# Tuning an antibody against a DUF1858 protein

The surface this antibody covers is a patch of helices and loops, with exposed phenylalanines flanked by charged side chains and accessible backbone. It belongs to a DUF1858 domain-containing protein from Anaerolineales. None of these antibodies was made or assayed; all structures and binding effects are predictions.

Target: MIQPTITSEMTVFDVLDQVPGAIELFQQHGVNPTGECAFFTRQIRLKDTPERCHVVDLDKLILKLNVAIHEKDVADK

Starting antibody: VH: QVQLKESGPGLVAPSQSLSITCTVSGFSLSSNAMSWIRQPPGKGLEWLGVISGSGFTLYNSAFLSRLSISKDNSKSQVFLKMNSLQTDDTAIYYCVRPEDTSLDVWGAGTTVTVSS VL: DVLMTQTPLSLPVSLGDQASISCRSSQSLRYVRGIYLLEWYLQKPGQSPQLLIYKASNRFSGVPDRFSGSGSGTDFTLKINRVEAEDLGLYYCFQSVHPTFTFGGGTKLEIK

This is the structural model for those sequences.
Amino acid sequence: MIQPTITSEMTVFDVLDQVPGAIELFQQHGVNPTGECAFFTRQIRLKDTPERCHVVDLDKLILKLNVAIHEKDVADK
Amino acid sequence: QVQLKESGPGLVAPSQSLSITCTVSGFSLSSNAMSWIRQPPGKGLEWLGVISGSGFTLYNSAFLSRLSISKDNSKSQVFLKMNSLQTDDTAIYYCVRPEDTSLDVWGAGTTVTVSS
Amino acid sequence: DVLMTQTPLSLPVSLGDQASISCRSSQSLRYVRGIYLLEWYLQKPGQSPQLLIYKASNRFSGVPDRFSGSGSGTDFTLKINRVEAEDLGLYYCFQSVHPTFTFGGGTKLEIK
Repeated sequence: MIQPTITSEMTVFDVLDQVPGAIELFQQHGVNPTGECAFFTRQIRLKDTPERCHVVDLDKLILKLNVAIHEKDVADK
Repeated sequence: QVQLKESGPGLVAPSQSLSITCTVSGFSLSSNAMSWIRQPPGKGLEWLGVISGSGFTLYNSAFLSRLSISKDNSKSQVFLKMNSLQTDDTAIYYCVRPEDTSLDVWGAGTTVTVSS
Repeated sequence: DVLMTQTPLSLPVSLGDQASISCRSSQSLRYVRGIYLLEWYLQKPGQSPQLLIYKASNRFSGVPDRFSGSGSGTDFTLKINRVEAEDLGLYYCFQSVHPTFTFGGGTKLEIK
């Protein structure tokens, strides 16, 4: 079992910087991180996004982010 | 039609507090951020802070101890409060609605003069 | 805080000239891959600022195509191909990547 790289304690900015396709994943979950929330992405952690940025189903988003970053790690040989 | 109107005290004595109200129309404060920006006479623009649609705030670090931004969504009003005014706080104060992070719609501004 | 240095401070032109204004930041303005949160604003005399360019190179709605933005990292340029009288005023760059968000010091575009 792969240990998760992306945790709820990470800032939104760090996730966007590290995870390929993260913008689209956030959009699937109700928020455009290049929109209004972009002012706050260095200040807001993933765990705060349902309240601060209206993210829907954060647990599922975190799973998708971890799948995406694992696929990047495999591709970077 | 989107409109922003600042209303402030005009003249304020040093050491007093500034309160400015931005009244908005044509959009909802619950789903839009609002920024405050000022311009001292003959000088450049200075970003003061932002309040998100959800009420989260971020301030210019030089003003953290004396600045607050709040709002009343039901009255379509955003508030700027600044304590301990000095003469160099004399400026035009603008409320601004960002689109994304771009400073898209600006009010006309309200002039605040800090003088004895 | 991110320092935003604009050059020149004053840019005298004749109508129809090409104008070029530089904005340099003390830190990279890269937000995410391929996106720089750098904007250009024009403040005409007696008016509030108006947005010209967002994300370094995108013209805002209604902005004429004689305005173009370019650059990446820490170095950004606004160009005006054929200056018109309505283009005169103060130009500011602005970054919204690093809190505290900051403006450049301004460049005055004026008739020589």

Residues are numbered sequentially along each chain, not by an antibody convention. Each round mutates the working design, the best so far, and is compared with it.

## Round 1

Heavy-chain V50 packs against target F39 and F40, and heavy-chain D100 against target G35. What does V50→Y/D100→S do?

The modelled interface deteriorates sharply, leaving no reliable pose. Tyrosine may crowd the phenylalanines, though the serine could also be responsible.

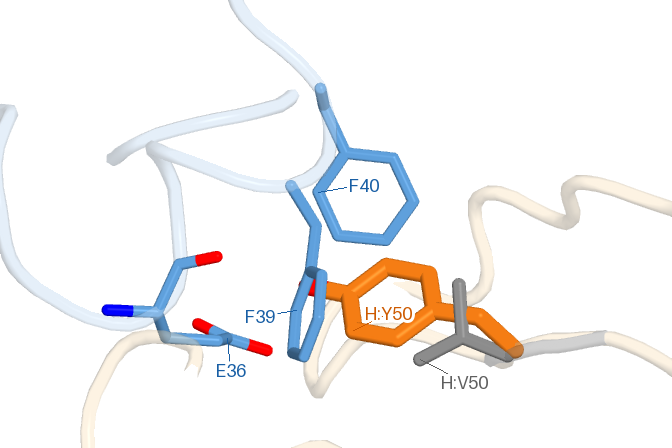
Heavy-chain V50→Y, overlaid on the earlier pose, by target E36, F39 and F40 (old side chain gray, new orange, target blue). Here and below, any dashes link polar atoms that lie close in one sampled model; the text follows the consensus of the predictions, so the two can differ.

## Round 2

Heavy-chain S54 hydrogen-bonds to the backbone of target R52, heavy-chain D100 meets target G35, and light-chain R30 forms a salt bridge with target D17. How does heavy-chain S54→M/D100→L with light-chain R30→N fare?

Binding is predicted to weaken greatly, and placement becomes uncertain. Swapping two small polar residues for greasy ones may suit backbone-rich surfaces poorly.

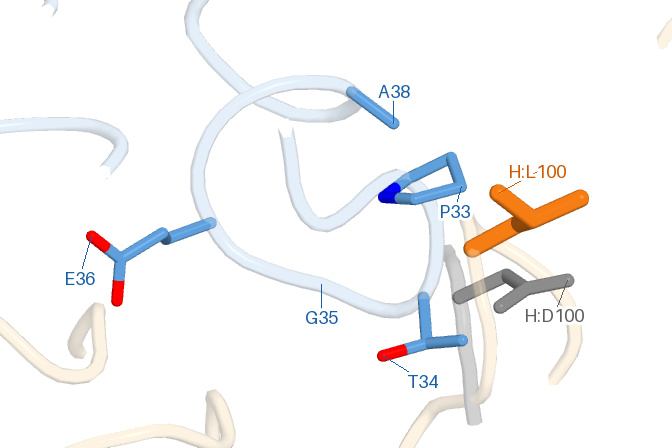
Heavy-chain D100→L near target T34, G35 and E36.

## Round 3

Light-chain Y31 lies against target F13, L16, T34, A38 and T41, hydrogen-bonding to T41 and the P33 backbone. Light-chain I35 grazes target I23 and T34. What follows from Y31→L/I35→L?

The pair is expected to hurt. L35 grazes the same residues, but L31 keeps only target F13 and L16, and heavy-chain F56 loses target F40 and Q43. Tyrosine's reach and hydroxyl are probably missed.

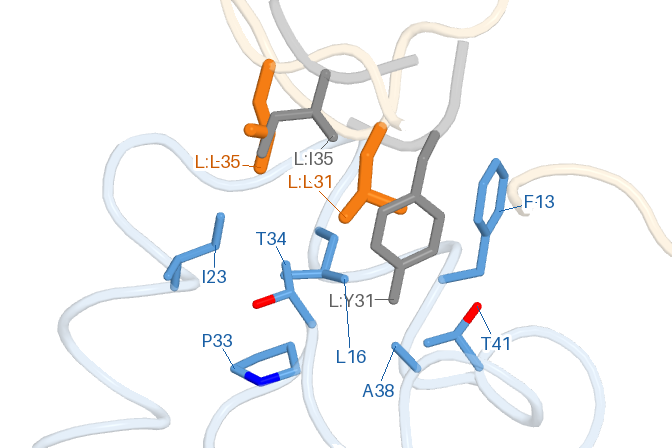
Light-chain Y31→L/I35→L with target F13, L16, I23, P33 and T41.

## Round 4

Heavy-chain I51 brushes target F40, while light-chain V32 rests on target L16 and I23. What happens with heavy-chain I51→V and light-chain V32→A?

The change is predicted to be neutral and is not kept. V51 has no lasting contact, while A32 retains both partners. New packing on target T34 may offset lost contacts with target Q43 and T41.

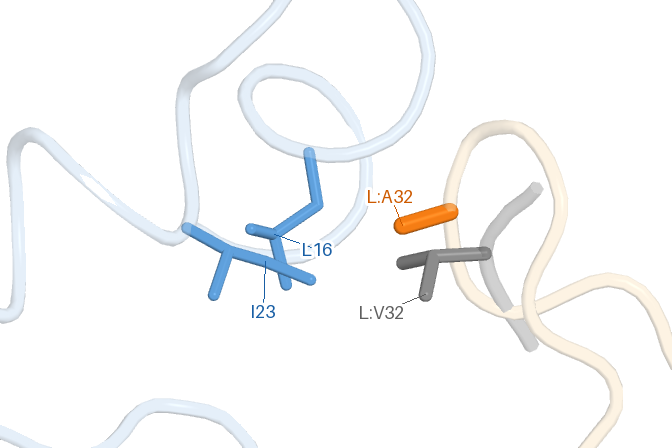
Light-chain V32→A beside target L16 and I23.

## Round 5

Heavy-chain D100 meets target G35, light-chain Y31 spans target F13 to T41, and light-chain H98 skims target R42. Does heavy-chain D100→T with light-chain Y31→N/H98→A help or hurt?

This variant is predicted to bind far more weakly, with no dependable pose. Asparagine can hydrogen-bond but lacks tyrosine's broad ring, one plausible cause.

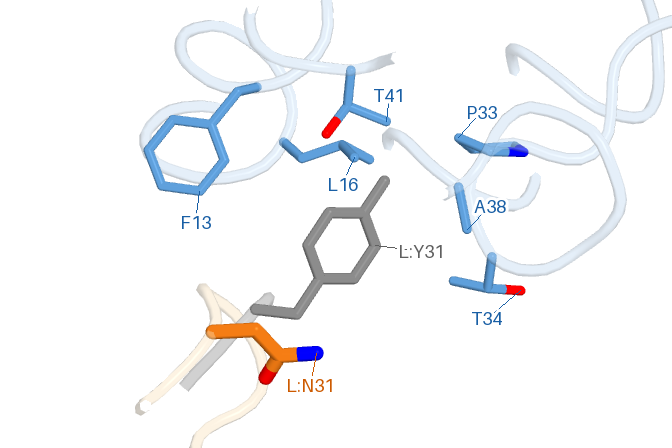
Light-chain Y31→N among target F13, L16, P33 and T41.

## Round 6

Heavy-chain F56 contacts target F40, Q43, I44 and R52. Heavy-chain G53 grazes target E36, and light-chain S96 grazes target F39. What comes of heavy-chain G53→A/F56→I with light-chain S96→G?

The combination is predicted to be strongly deleterious, and the pose is unresolved. Isoleucine may not cover what the flat ring does, though glycine changes also alter loop flexibility.

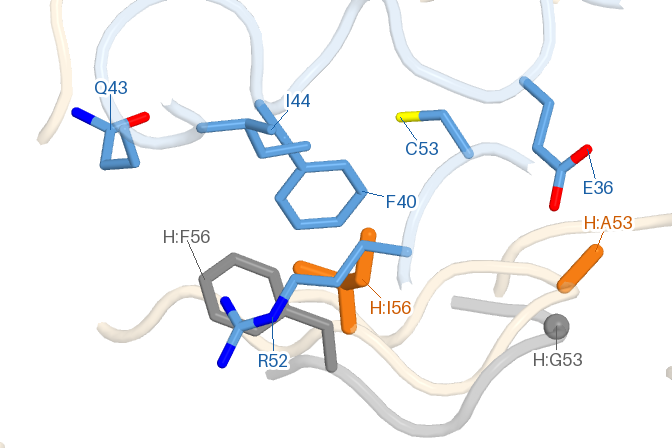
Heavy-chain F56→I/G53→A near target E36, F40, Q43, I44 and R52.

## Round 7

Heavy-chain A33 touches target E36, heavy-chain D104 has no stable target partner, and light-chain V97 hydrogen-bonds through its backbone to target R42. How about heavy-chain A33→T/D104→G with light-chain V97→A?

These mutations are predicted to weaken binding. No trustworthy pose emerges, so contacts cannot explain why.

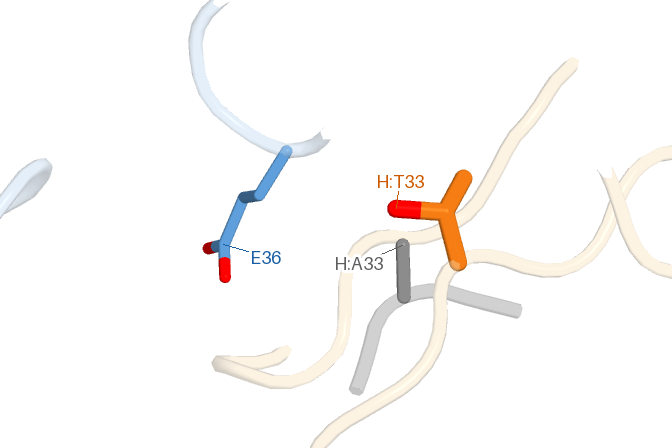
Heavy-chain A33→T beside target E36.

## Round 8

Heavy-chain G53, L58 and D100 border target E36, F40/Q43 and G35, respectively; light-chain Y31 covers the patch around target T41. What results from heavy-chain G53→N/L58→V/D100→L with light-chain Y31→P?

A large deterioration of the modelled interface follows, without a settled pose. Proline removes the aromatic ring and constrains the loop, but any of these mutations could contribute.

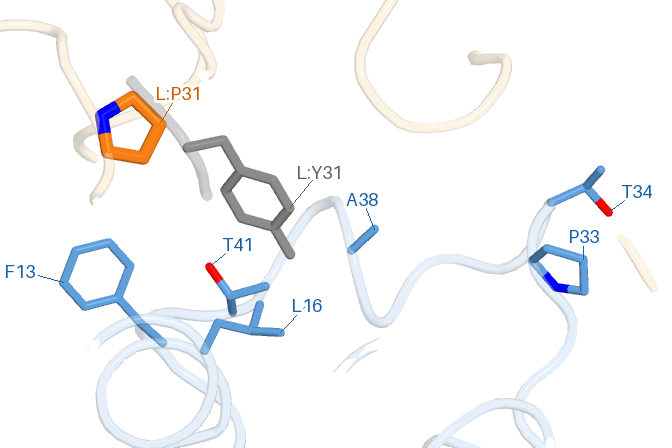
Light-chain Y31→P among target F13, L16, P33 and T41.

## Round 9

Heavy-chain A33 touches target E36, heavy-chain V50 meets target F39 and F40, and heavy-chain S102 has no persistent contact. What does A33→V/V50→I/S102→A do?

The modelled interface improves, and this becomes the working design. V33 adds packing on target F39 and F40 and a backbone hydrogen bond to target E36. I50 keeps both phenylalanines, A102 stays uninvolved, and the first light-chain loop gains contacts. Modest nonpolar growth probably fills space against the rings.

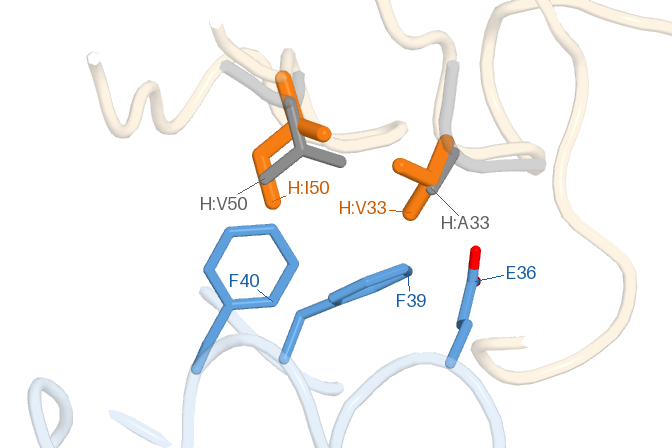
Heavy-chain A33→V/V50→I against target E36, F39 and F40.

## Round 10

Neither heavy-chain I51 nor E99 now contacts the target consistently. Does I51→F/E99→Q matter?

It is predicted to be deleterious. Neither replacement gains a partner, while target E36 loses its hydrogen bond to heavy-chain V33, and packing on target Q43 and T34 diminishes. The bulky phenylalanine may shift neighbouring loops.

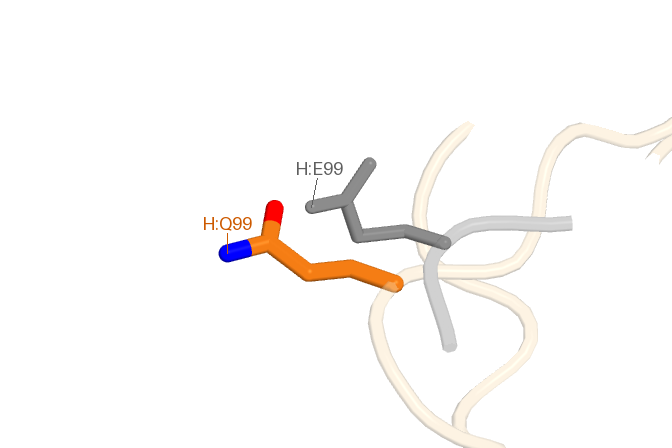
Heavy-chain E99→Q, with no target residue close enough to draw.

## Round 11

Heavy-chain S52 sits against target F40, and light-chain H98 skims target R42. What about heavy-chain S52→N with light-chain H98→Y?

Predicted binding hardly changes, so the working design stays. N52 adds a hydrogen bond to the target R52 backbone, and Y98 packs against target R42. Losing the salt bridge to target D17 and a contact with target A38 may cancel these gains.

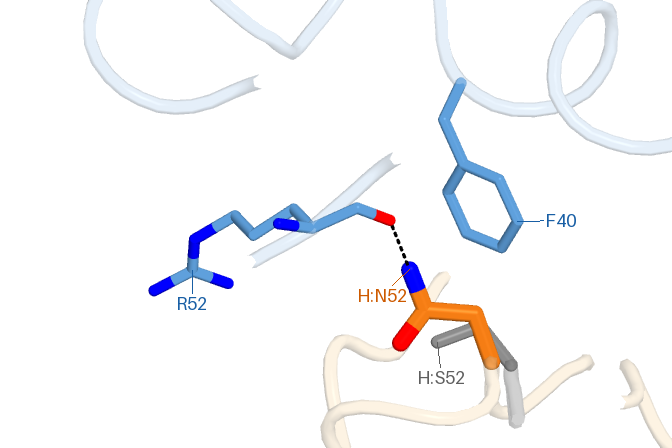
Heavy-chain S52→N beside target F40 and R52.

## Round 12

In the light chain, R30 pairs with target D17, R33 with target E24 while touching I23, V97 bonds to target R42, and F101 meets target F39. How does R30→H/R33→M/V97→D/F101→V fare?

It is expected to hurt badly, and no convincing pose remains. Removing salt bridges and an aromatic contact together may be too costly.

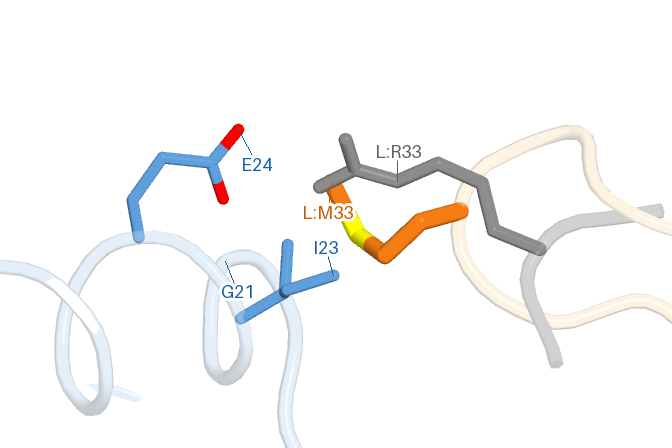
Light-chain R33→M near target G21, I23 and E24.

## Round 13

Heavy-chain I51 and D104 lack steady target partners; light-chain R30 pairs with target D17, and light-chain H98 skims target R42. What follows from heavy-chain I51→M/D104→G with light-chain R30→L/H98→Y?

The set is predicted to strengthen binding and is carried forward. Y98 packs on target R42, M51 grazes target F40, and G104 and L30 make no lasting contact. Heavy-chain D100 and light-chain K55 gain hydrogen bonds to the backbones of target E36 and T34, while heavy-chain V33 loses its E36 bond and F39 contact. A better fit along this backbone may outweigh the lost salt bridge.

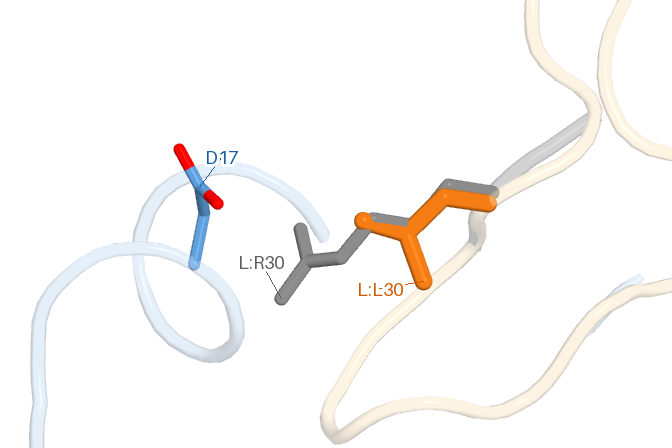
Light-chain R30→L near target D17.

## Round 14

Heavy-chain I50 contacts target F39 and F40, and heavy-chain S52 contacts F40. What does I50→V/S52→M achieve?

The pair is predicted to be neutral and is set aside. V50 keeps both rings, and M52 additionally reaches target I44 and R52. That reach may merely compensate for the smaller valine.

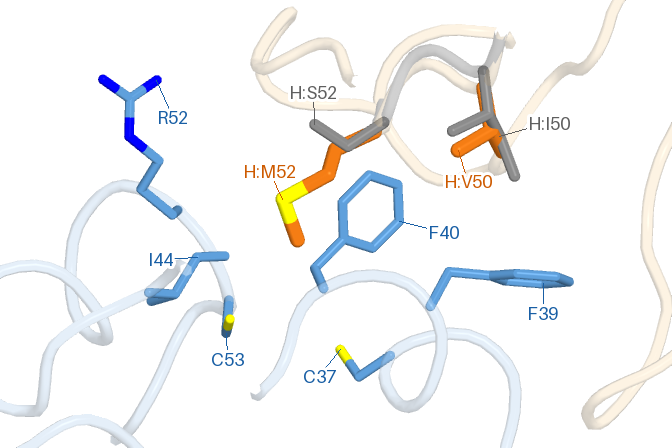
Heavy-chain I50→V/S52→M with target F39, F40, I44 and R52.

## Round 15

Heavy-chain S52 rests on target F40, and heavy-chain E99 now brushes target E36. What happens with S52→N/E99→Q?

The variant is predicted to bind more tightly and becomes the working design. N52 again reaches the target R52 backbone, while Q99 still brushes target E36, possibly with less charge repulsion. Each mutation appeared earlier without a net gain, so context seems to matter.

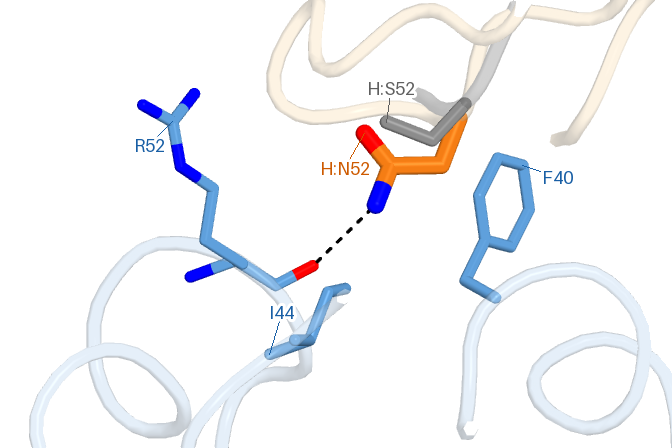
Heavy-chain S52→N near target F40, I44 and R52.

## Round 16

Heavy-chain I50 meets target F39 and F40, heavy-chain N52 and D100 bond to the backbones of target R52 and E36, and light-chain Y98 packs on target R42. How does heavy-chain I50→V/N52→S/D100→G with light-chain Y98→H fare?

The modelled interface deteriorates. V50 keeps its partners, but both hydrogen bonds vanish, as does light-chain K55's bond to target T34, and H98 only skims target R42. Extra packing on target A38 and F39 apparently cannot compensate.

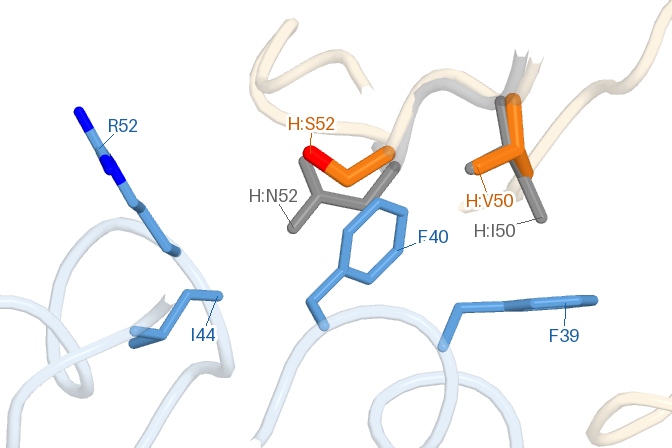
Heavy-chain I50→V/N52→S with target F39, F40, I44 and R52.

## What the target wants

The best design comes from round 15 and carries heavy-chain A33→V/V50→I/I51→M/S52→N/E99→Q/S102→A/D104→G and light-chain R30→L/H98→Y. It is predicted to bind far more tightly than the start, with a moderately confident interface.

Final antibody: VH: QVQLKESGPGLVAPSQSLSITCTVSGFSLSSNVMSWIRQPPGKGLEWLGIMNGSGFTLYNSAFLSRLSISKDNSKSQVFLKMNSLQTDDTAIYYCVRPQDTALGVWGAGTTVTVSS VL: DVLMTQTPLSLPVSLGDQASISCRSSQSLLYVRGIYLLEWYLQKPGQSPQLLIYKASNRFSGVPDRFSGSGSGTDFTLKINRVEAEDLGLYYCFQSVYPTFTFGGGTKLEIK

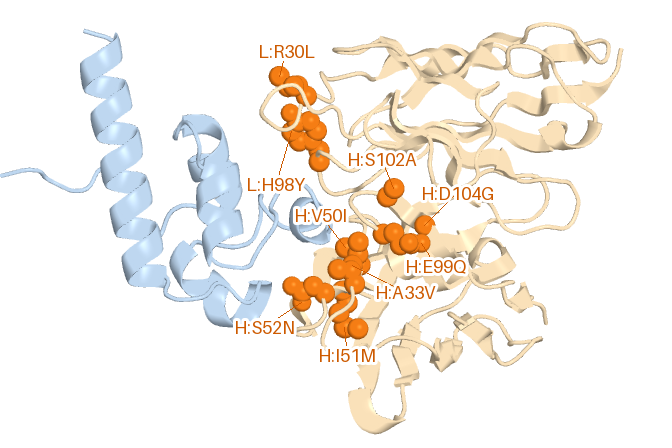
The final complex, with target pale blue, antibody pale orange and mutated side chains as orange spheres.

Every round combines mutations, so individual preferences are inferences. The predictions favor surrounding target F39 and F40 with medium aliphatic side chains at heavy-chain 33, 50 and 58, and aromatic rings at heavy-chain 56 and light-chain 101. They favor tyrosine at light-chain 31, combining packing with hydrogen bonds to target P33 and T41, and at light-chain 98 against target R42.

Exposed target backbone appears to suit polar partners: heavy-chain N52 at target R52, heavy-chain S54 at target E51, heavy-chain D100 at target E36 and light-chain K55 at target T34. The salt bridge to target D17 seems dispensable.

The predictions discourage large aromatics at heavy-chain 50 or 51, shrinking the rings at heavy-chain 56 or light-chain 101, and replacing light-chain Y31 or heavy-chain D100.